Varying a nanobody against a bacterial DUF736 protein

The starting design is a 121-residue nanobody that sits against the strands and adjoining loops of a bacterial DUF736 domain-containing protein, mainly through its CDR2 and CDR3 loops. Nothing here is measured: structures and binding effects alike are computational predictions.

Target sequence: MANIGTFTAQNNGFTGTVRTLTLNVKARFIPCDKSSEHAPDFRIQTLGGYDIGAAWQKISQAERPYLSVTLDDPSFPATLYARLIEEENGKHQLIWSRSKPSA

Starting nanobody: DVQLVESGGGLVQPGGSLRLSCAASGFPLSDYTMGWFRQAPGKEREFIGTINGYNDLKWYAVSEKGRFTISRDNSKNTLYLQMNSLRPEDTAVYYCARLAPYSSDDGGDYWGQGTLVTVSS

Residues are numbered sequentially along each chain, without an antibody numbering scheme. In CDR2, binder Leu57 rests on target Phe14 and Phe42, while binder Trp59 lies among target Gln57, Ile59, Pro65 and Leu67. CDR3 meets the target around Arg64 and Glu86, and binder Asp109 forms a salt bridge with that arginine.

Each mutant is made from and compared with the reference, the best design so far, beginning with this one.

Does D56H strengthen binding? Binder Asp56, in CDR2, only grazes target Asn12.

Prediction: No, binding stays about the same, and the reference stands. The histidine finds no steady partner, which suggests that this side chain contributes little.

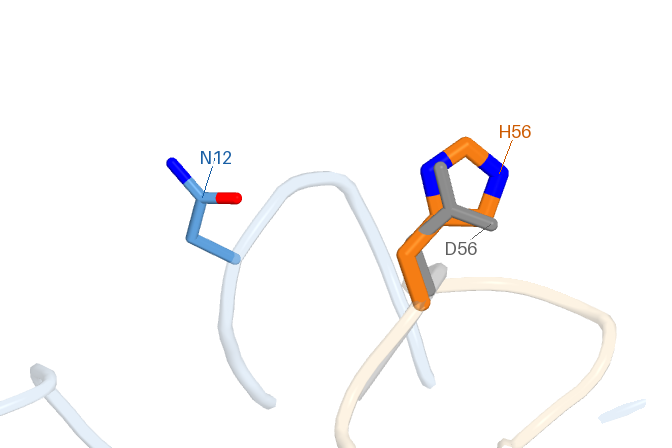
D56H near target Asn12, with the old side chain in gray, the new one in orange and the target in blue. Only one of the repeated predictions is pictured each time, with dashes for its possible hydrogen bonds; only those that persist from model to model count as bonds in the text.

How do N55Q and L57I together affect complex formation? In CDR2, Asn55 touches target Ala9 and Asn12 and hydrogen-bonds to the Gly13 backbone, while Leu57 covers target Phe14 and Phe42.

Prediction: Complex formation is strongly disfavored. The mutant cannot be placed reliably on the target. The longer glutamine may spoil the backbone hydrogen bond, though this pair alone cannot assign blame.

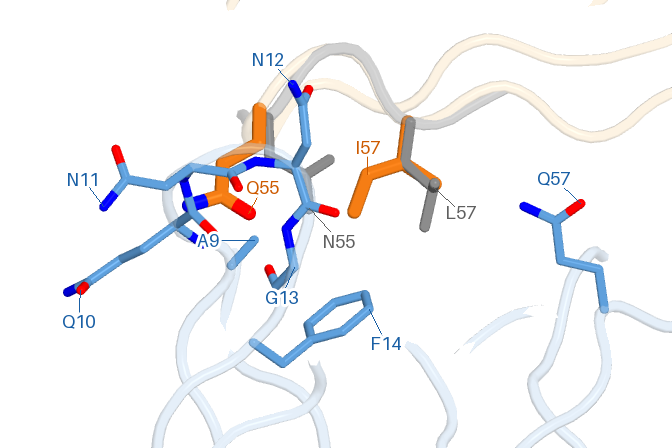
N55Q and L57I laid onto the earlier design's pose, beside target Ala9 through Phe14 and Gln57.

Which direction does binding move with N52L? Asn52, in CDR2, makes only glancing contact with target Ala9, Glu86 and His92.

Prediction: Sharply upward, and this mutant becomes the reference. Leu52 packs against target Phe14 and Pro65. Binder Thr33 also gains contact with that proline, and binder Trp59 with target Lys58. Leucine probably fills a hydrophobic space that the polar amide leaves poorly covered.

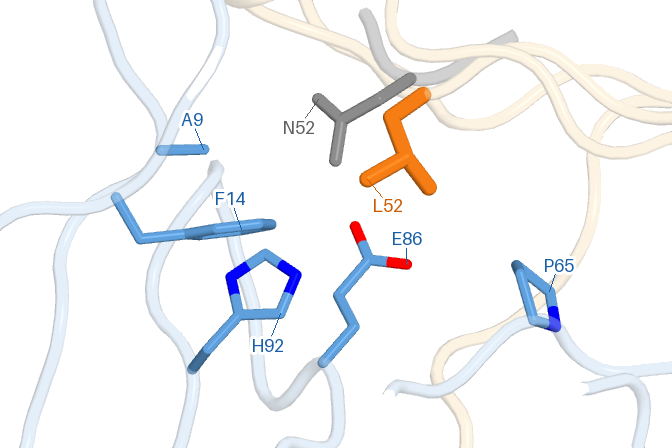
N52L among target Ala9, Phe14, Pro65, Glu86 and His92.

Is the pair T33L and K58Q positive, negative or null for affinity? Thr33, in CDR1, touches target Pro65 and hydrogen-bonds to Glu86. Binder Lys58, in CDR2, bonds through its backbone to target Gln57.

Prediction: Strongly negative, most likely. Gln58 keeps the backbone bond, but Leu33 retains only the proline contact, and CDR2 loses some packing. Removing the threonine hydroxyl from beside target Glu86 is a plausible cause, although neither replacement is tested alone.

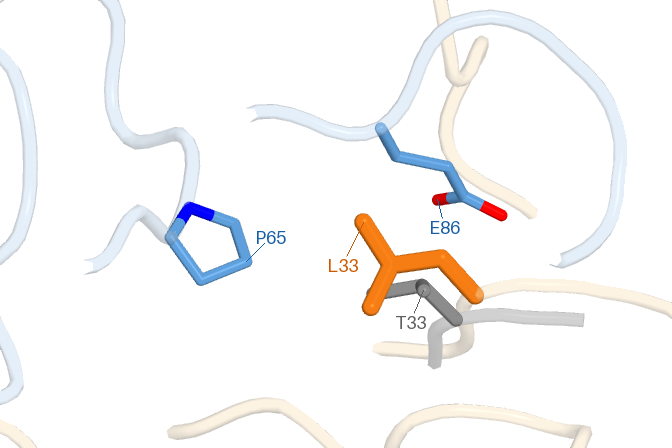
T33L beside target Pro65 and Glu86.

Does L57I by itself strengthen binding? In the reference, Leu57 lies against target Asn12, Phe14 and Phe42.

Prediction: No, binding is about the same, so leucine stays. Isoleucine keeps those partners and adds target Gly13. The patch seems to accept either hydrophobic shape, which casts suspicion on N55Q in the earlier pair, though that mutant also lacks Leu52.

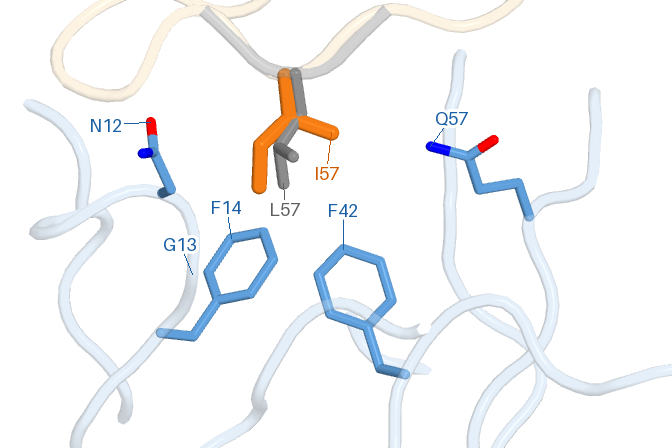
L57I with target Asn12, Gly13, Phe14 and Phe42.

What do Y54F and Y102N do to complex formation? Tyr54, in CDR2, rests on target Asn89 and Gly90. Tyr102, in CDR3, touches target Ser60, Arg64, Tyr66 and Ile85, hydrogen-bonds to Arg83 and pairs backbones with Glu86.

Prediction: Complex formation is essentially unaffected, and neither replacement is kept. Phe54 preserves the ring's contacts, so the hydroxyl looks dispensable. Asn102 holds only target Ile85 and the backbone bond, hinting that the large ring here matters less than its many contacts suggest.

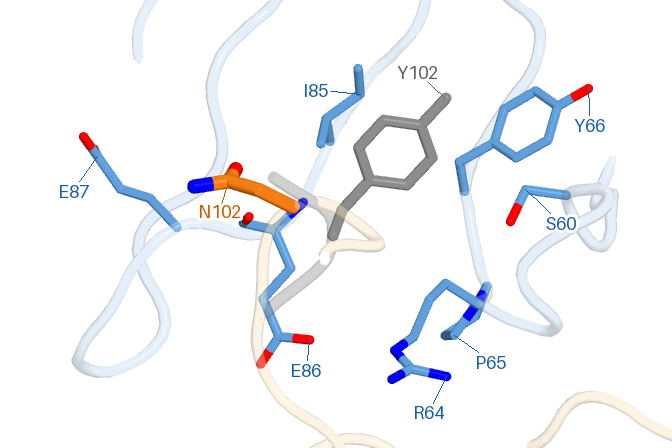
Y102N with target Ser60, Arg64, Tyr66, Ile85 and Glu86.

Which way does binding go with L52V and P101I? Leu52 sits on target Phe14 and Pro65, and Pro101, in CDR3, on target Glu86 and Glu87.

Prediction: Steeply downward. No dependable binding arrangement emerges. Valine may be too short to fill the leucine's space, or losing proline's rigid ring may loosen CDR3.

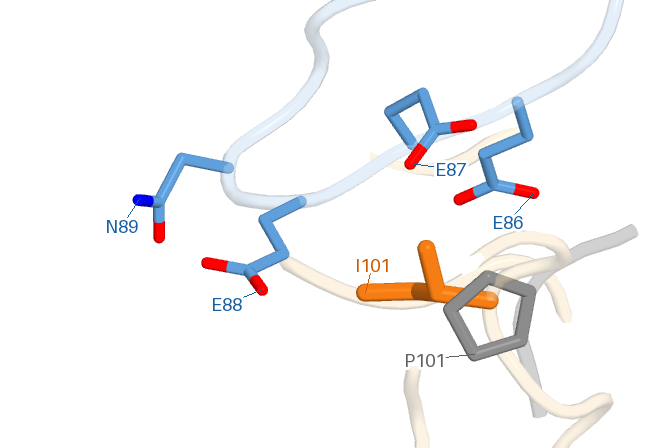
P101I beside target Glu86, Glu87, Glu88 and Asn89.

How do L52H and P101L rate for affinity? They replace the same binder leucine, on target Phe14 and Pro65, and the same proline, on target Glu86 and Glu87.

Prediction: Very negative, most likely. Again the complex cannot be modelled with confidence. Histidine brings polarity to a hydrophobic spot, but since both mutants also remove the proline, the two positions cannot be separated.

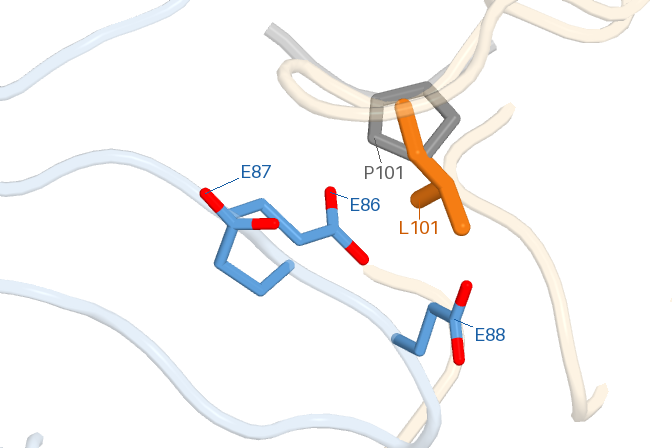
P101L beside target Glu86, Glu87 and Glu88.

Does W59Y tighten binding? Binder Trp59 lies across target Gln57 to Ile59 and Pro65 to Leu67, hydrogen-bonding to the backbones of target Lys58 and Tyr66.

Prediction: No, binding gets weaker. Tyrosine keeps most of the packing but loses the hydrogen bonds and the contact with target Lys58. Its single ring probably spans these strands less well than the larger indole.

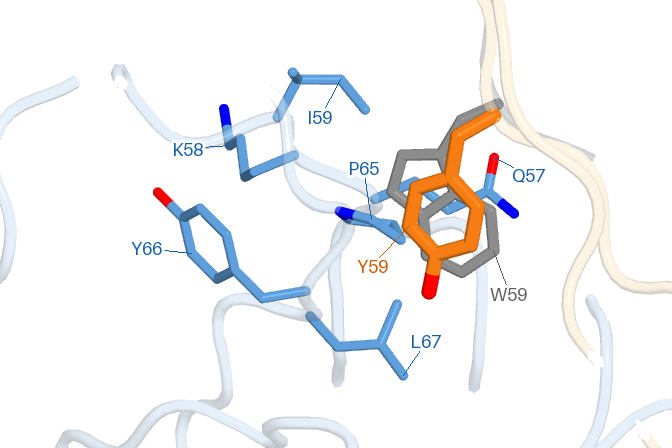
W59Y against target Gln57 to Ile59 and Pro65 to Leu67.

How does complex formation respond to S103N? In the current reference, CDR3 residue Ser103 just brushes target Glu86.

Prediction: It is disfavored. Asparagine makes similarly faint contact with target Ile85. The contacts do not explain the loss, though a small side chain may suit this part of the loop.

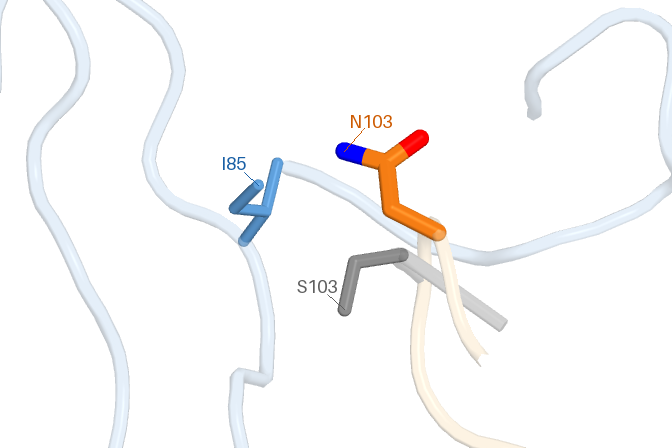
S103N near target Ile85.

Where does L57Q take binding? Leu57 is the CDR2 side chain covering target Asn12, Phe14 and Phe42.

Prediction: Far downward. The mutant has no reliable placement. Given that isoleucine is tolerated, the likely problem is putting a polar amide against the target's phenylalanine rings, which offer little in exchange for the water it must shed.

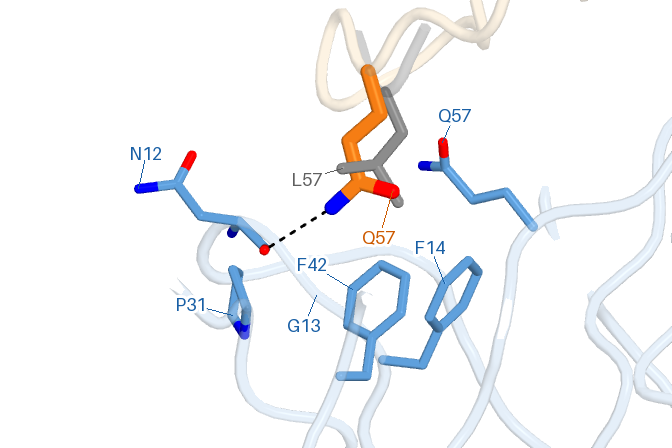
L57Q with target Asn12, Phe14, Pro31 and Phe42.

Are G53I and L99R together positive, negative or null for affinity? Gly53, in CDR2, skims target Ala9, and Leu99, in CDR3, lightly meets target Glu63 and Arg64.

Prediction: Heavily negative, most likely. There is no trustworthy complex to inspect. Isoleucine could strain a turn that needs glycine, or the new arginine could be repelled by target Arg64.

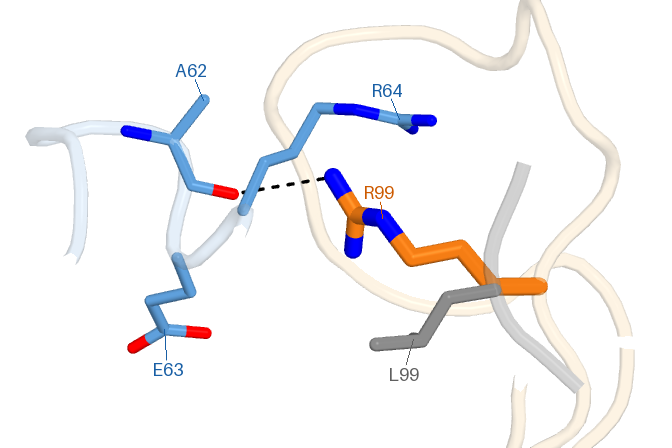
L99R near target Ala62, Glu63 and Arg64.

Does N55H make binding stronger? Asn55 now touches target Ala9 and Gln10 and hydrogen-bonds to the Gly13 backbone.

Prediction: No, it weakens binding. Histidine bonds to the backbones of target Asn11 and Asn12 instead, and binder Leu52 loses touch with target Pro65. Asparagine's short amide seems better matched to this turn, consistent with the mutant containing N55Q.

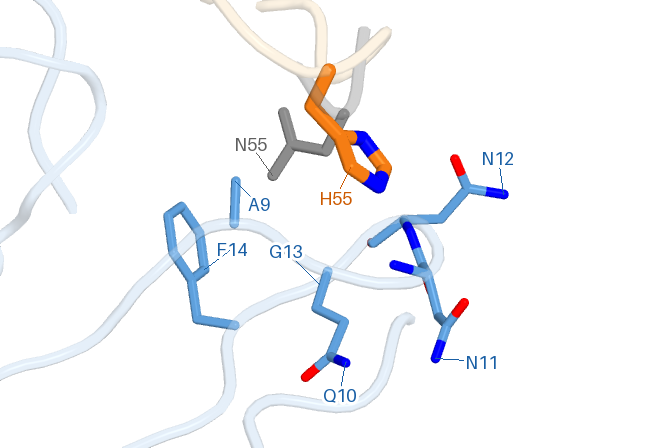
N55H along target Ala9 through Phe14.

What is the effect of D31R and Y102L on complex formation? Asp31, in CDR1, has no steady target contact. Tyr102 touches target Ser60, Arg64, Tyr66 and Ile85 and hydrogen-bonds with Arg83 and Glu86.

Prediction: Complex formation is favored, and both replacements enter the reference. Leu102 keeps only target Arg64 and Ile85, and Arg31 has no lasting partner, so contacts do not account for the gain. Reversing the charge might help near the target's glutamates, but neither replacement is isolated here.

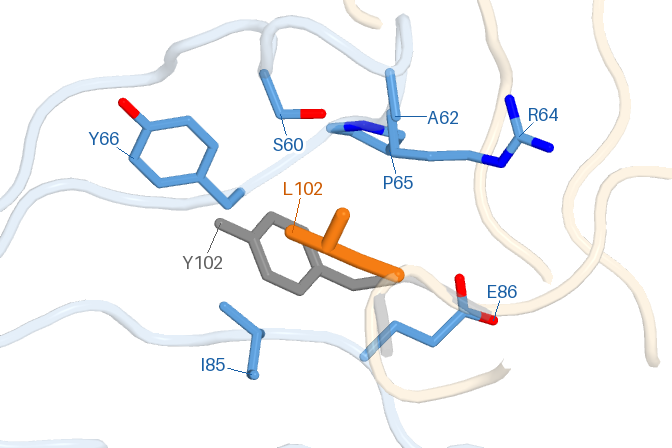
Y102L with target Ser60, Arg64, Tyr66, Ile85 and Glu86.

In which direction do K58R and L99I move binding? Binder Lys58 bonds through its backbone to target Gln57, and binder Leu99 now leans on target Arg64.

Prediction: Downward. Arg58 keeps the backbone bond and Ile99 adds target Pro65, but binder Trp59 loses packing against target Lys58 and Ile59, and framework Phe47 parts from target Glu63. These conservative replacements may shift how their neighbors sit.

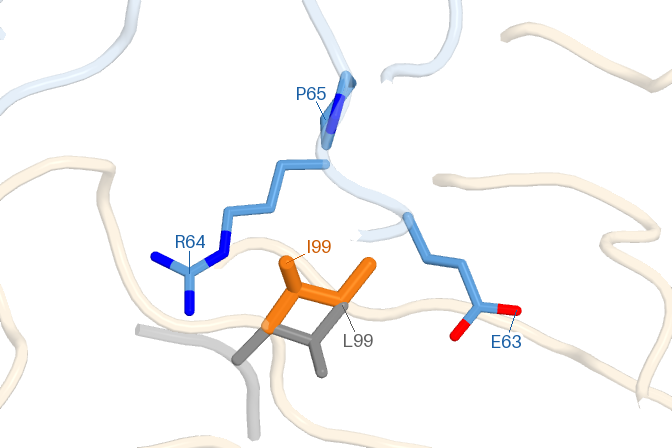
L99I beside target Glu63, Arg64 and Pro65.

How does the pair Y54T and S103F rate for affinity? Tyr54 covers target Asn89 and Gly90, while Ser103 in this reference hydrogen-bonds to the backbone of target Glu86.

Prediction: Strongly negative, most likely. Thr54 reaches only target Gly90. Phe103 loses the hydrogen bonds and merely grazes target Ile85 and Gln93. Both the missing ring at 54 and the added bulk at 103 could contribute.

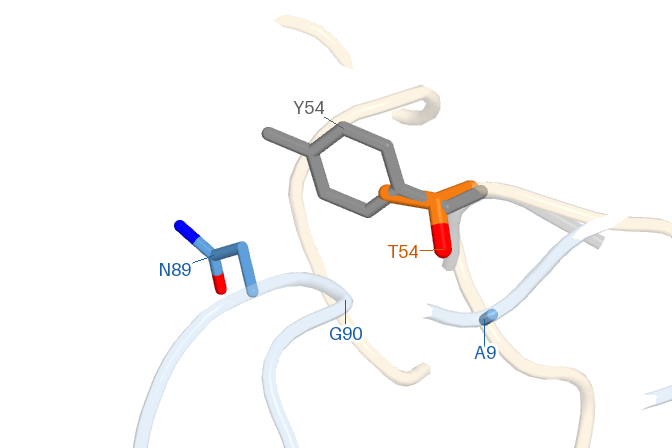
Y54T near target Ala9, Asn89 and Gly90.

Do L102Y and G108K strengthen binding? Both are in CDR3, where Leu102 touches target Arg64 and Ile85 and Gly108 has no steady contact.

Prediction: Yes, binding strengthens, and this mutant becomes the reference. The restored tyrosine regains target Ser60, Tyr66 and the hydrogen bond to Arg83, while Lys108 finds no stable partner. Since earlier mutants give up this tyrosine without an overall penalty, the lysine's charge may be contributing.

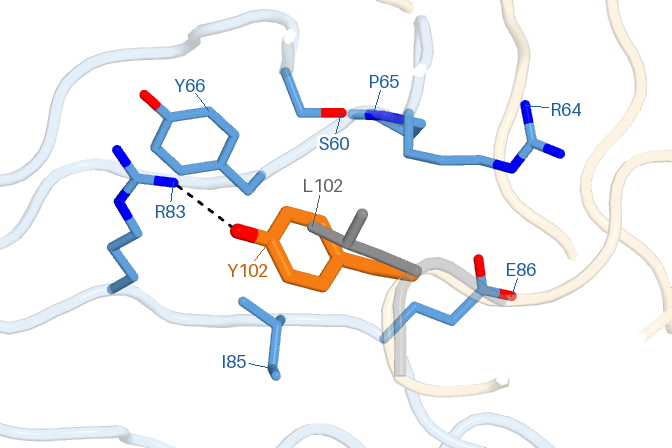
L102Y with target Ser60, Arg64, Tyr66, Arg83 and Ile85.

That last mutant is the best design overall. It differs from the start by D31R, N52L and G108K, has a confidently modelled interface and is predicted to bind far better.

Final nanobody: DVQLVESGGGLVQPGGSLRLSCAASGFPLSRYTMGWFRQAPGKEREFIGTILGYNDLKWYAVSEKGRFTISRDNSKNTLYLQMNSLRPEDTAVYYCARLAPYSSDDGKDYWGQGTLVTVSS

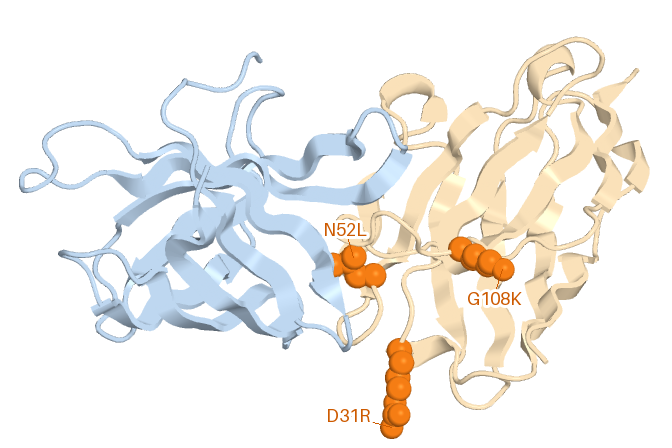
The final complex, with the target in pale blue, the binder in pale orange and the side chains that differ from the start as orange spheres.

Against this target, the predictions favor a hydrophobic CDR2 face: leucine at binder position 52 against target Phe14, leucine or isoleucine at 57 over target Phe14 and Phe42, and tryptophan at 59 across the strands. Around it they favor short polar side chains, with binder Asn55 bonded to the target's Gly13 backbone and binder Ser103 beside target Glu86.

Paired replacements give less direct support for Thr33, Gly53, Pro101 and an aromatic ring at 54 in the binder. Position 102 seems tolerant, with every residue tried there touching target Ile85. Binder Arg31 and Lys108 are favored together despite lacking steady contacts, possibly through longer-range attraction to the site's glutamates. The salt bridge from binder Asp109 to target Arg64 is present in the final design but untested.

The predictions argue against polar side chains on the phenylalanine patch, a smaller ring at 59 and larger residues at 55 or 103. They also discourage adding positive charge indiscriminately, since both mutants that put arginine within the interface, at 58 or 99, are expected to bind less well.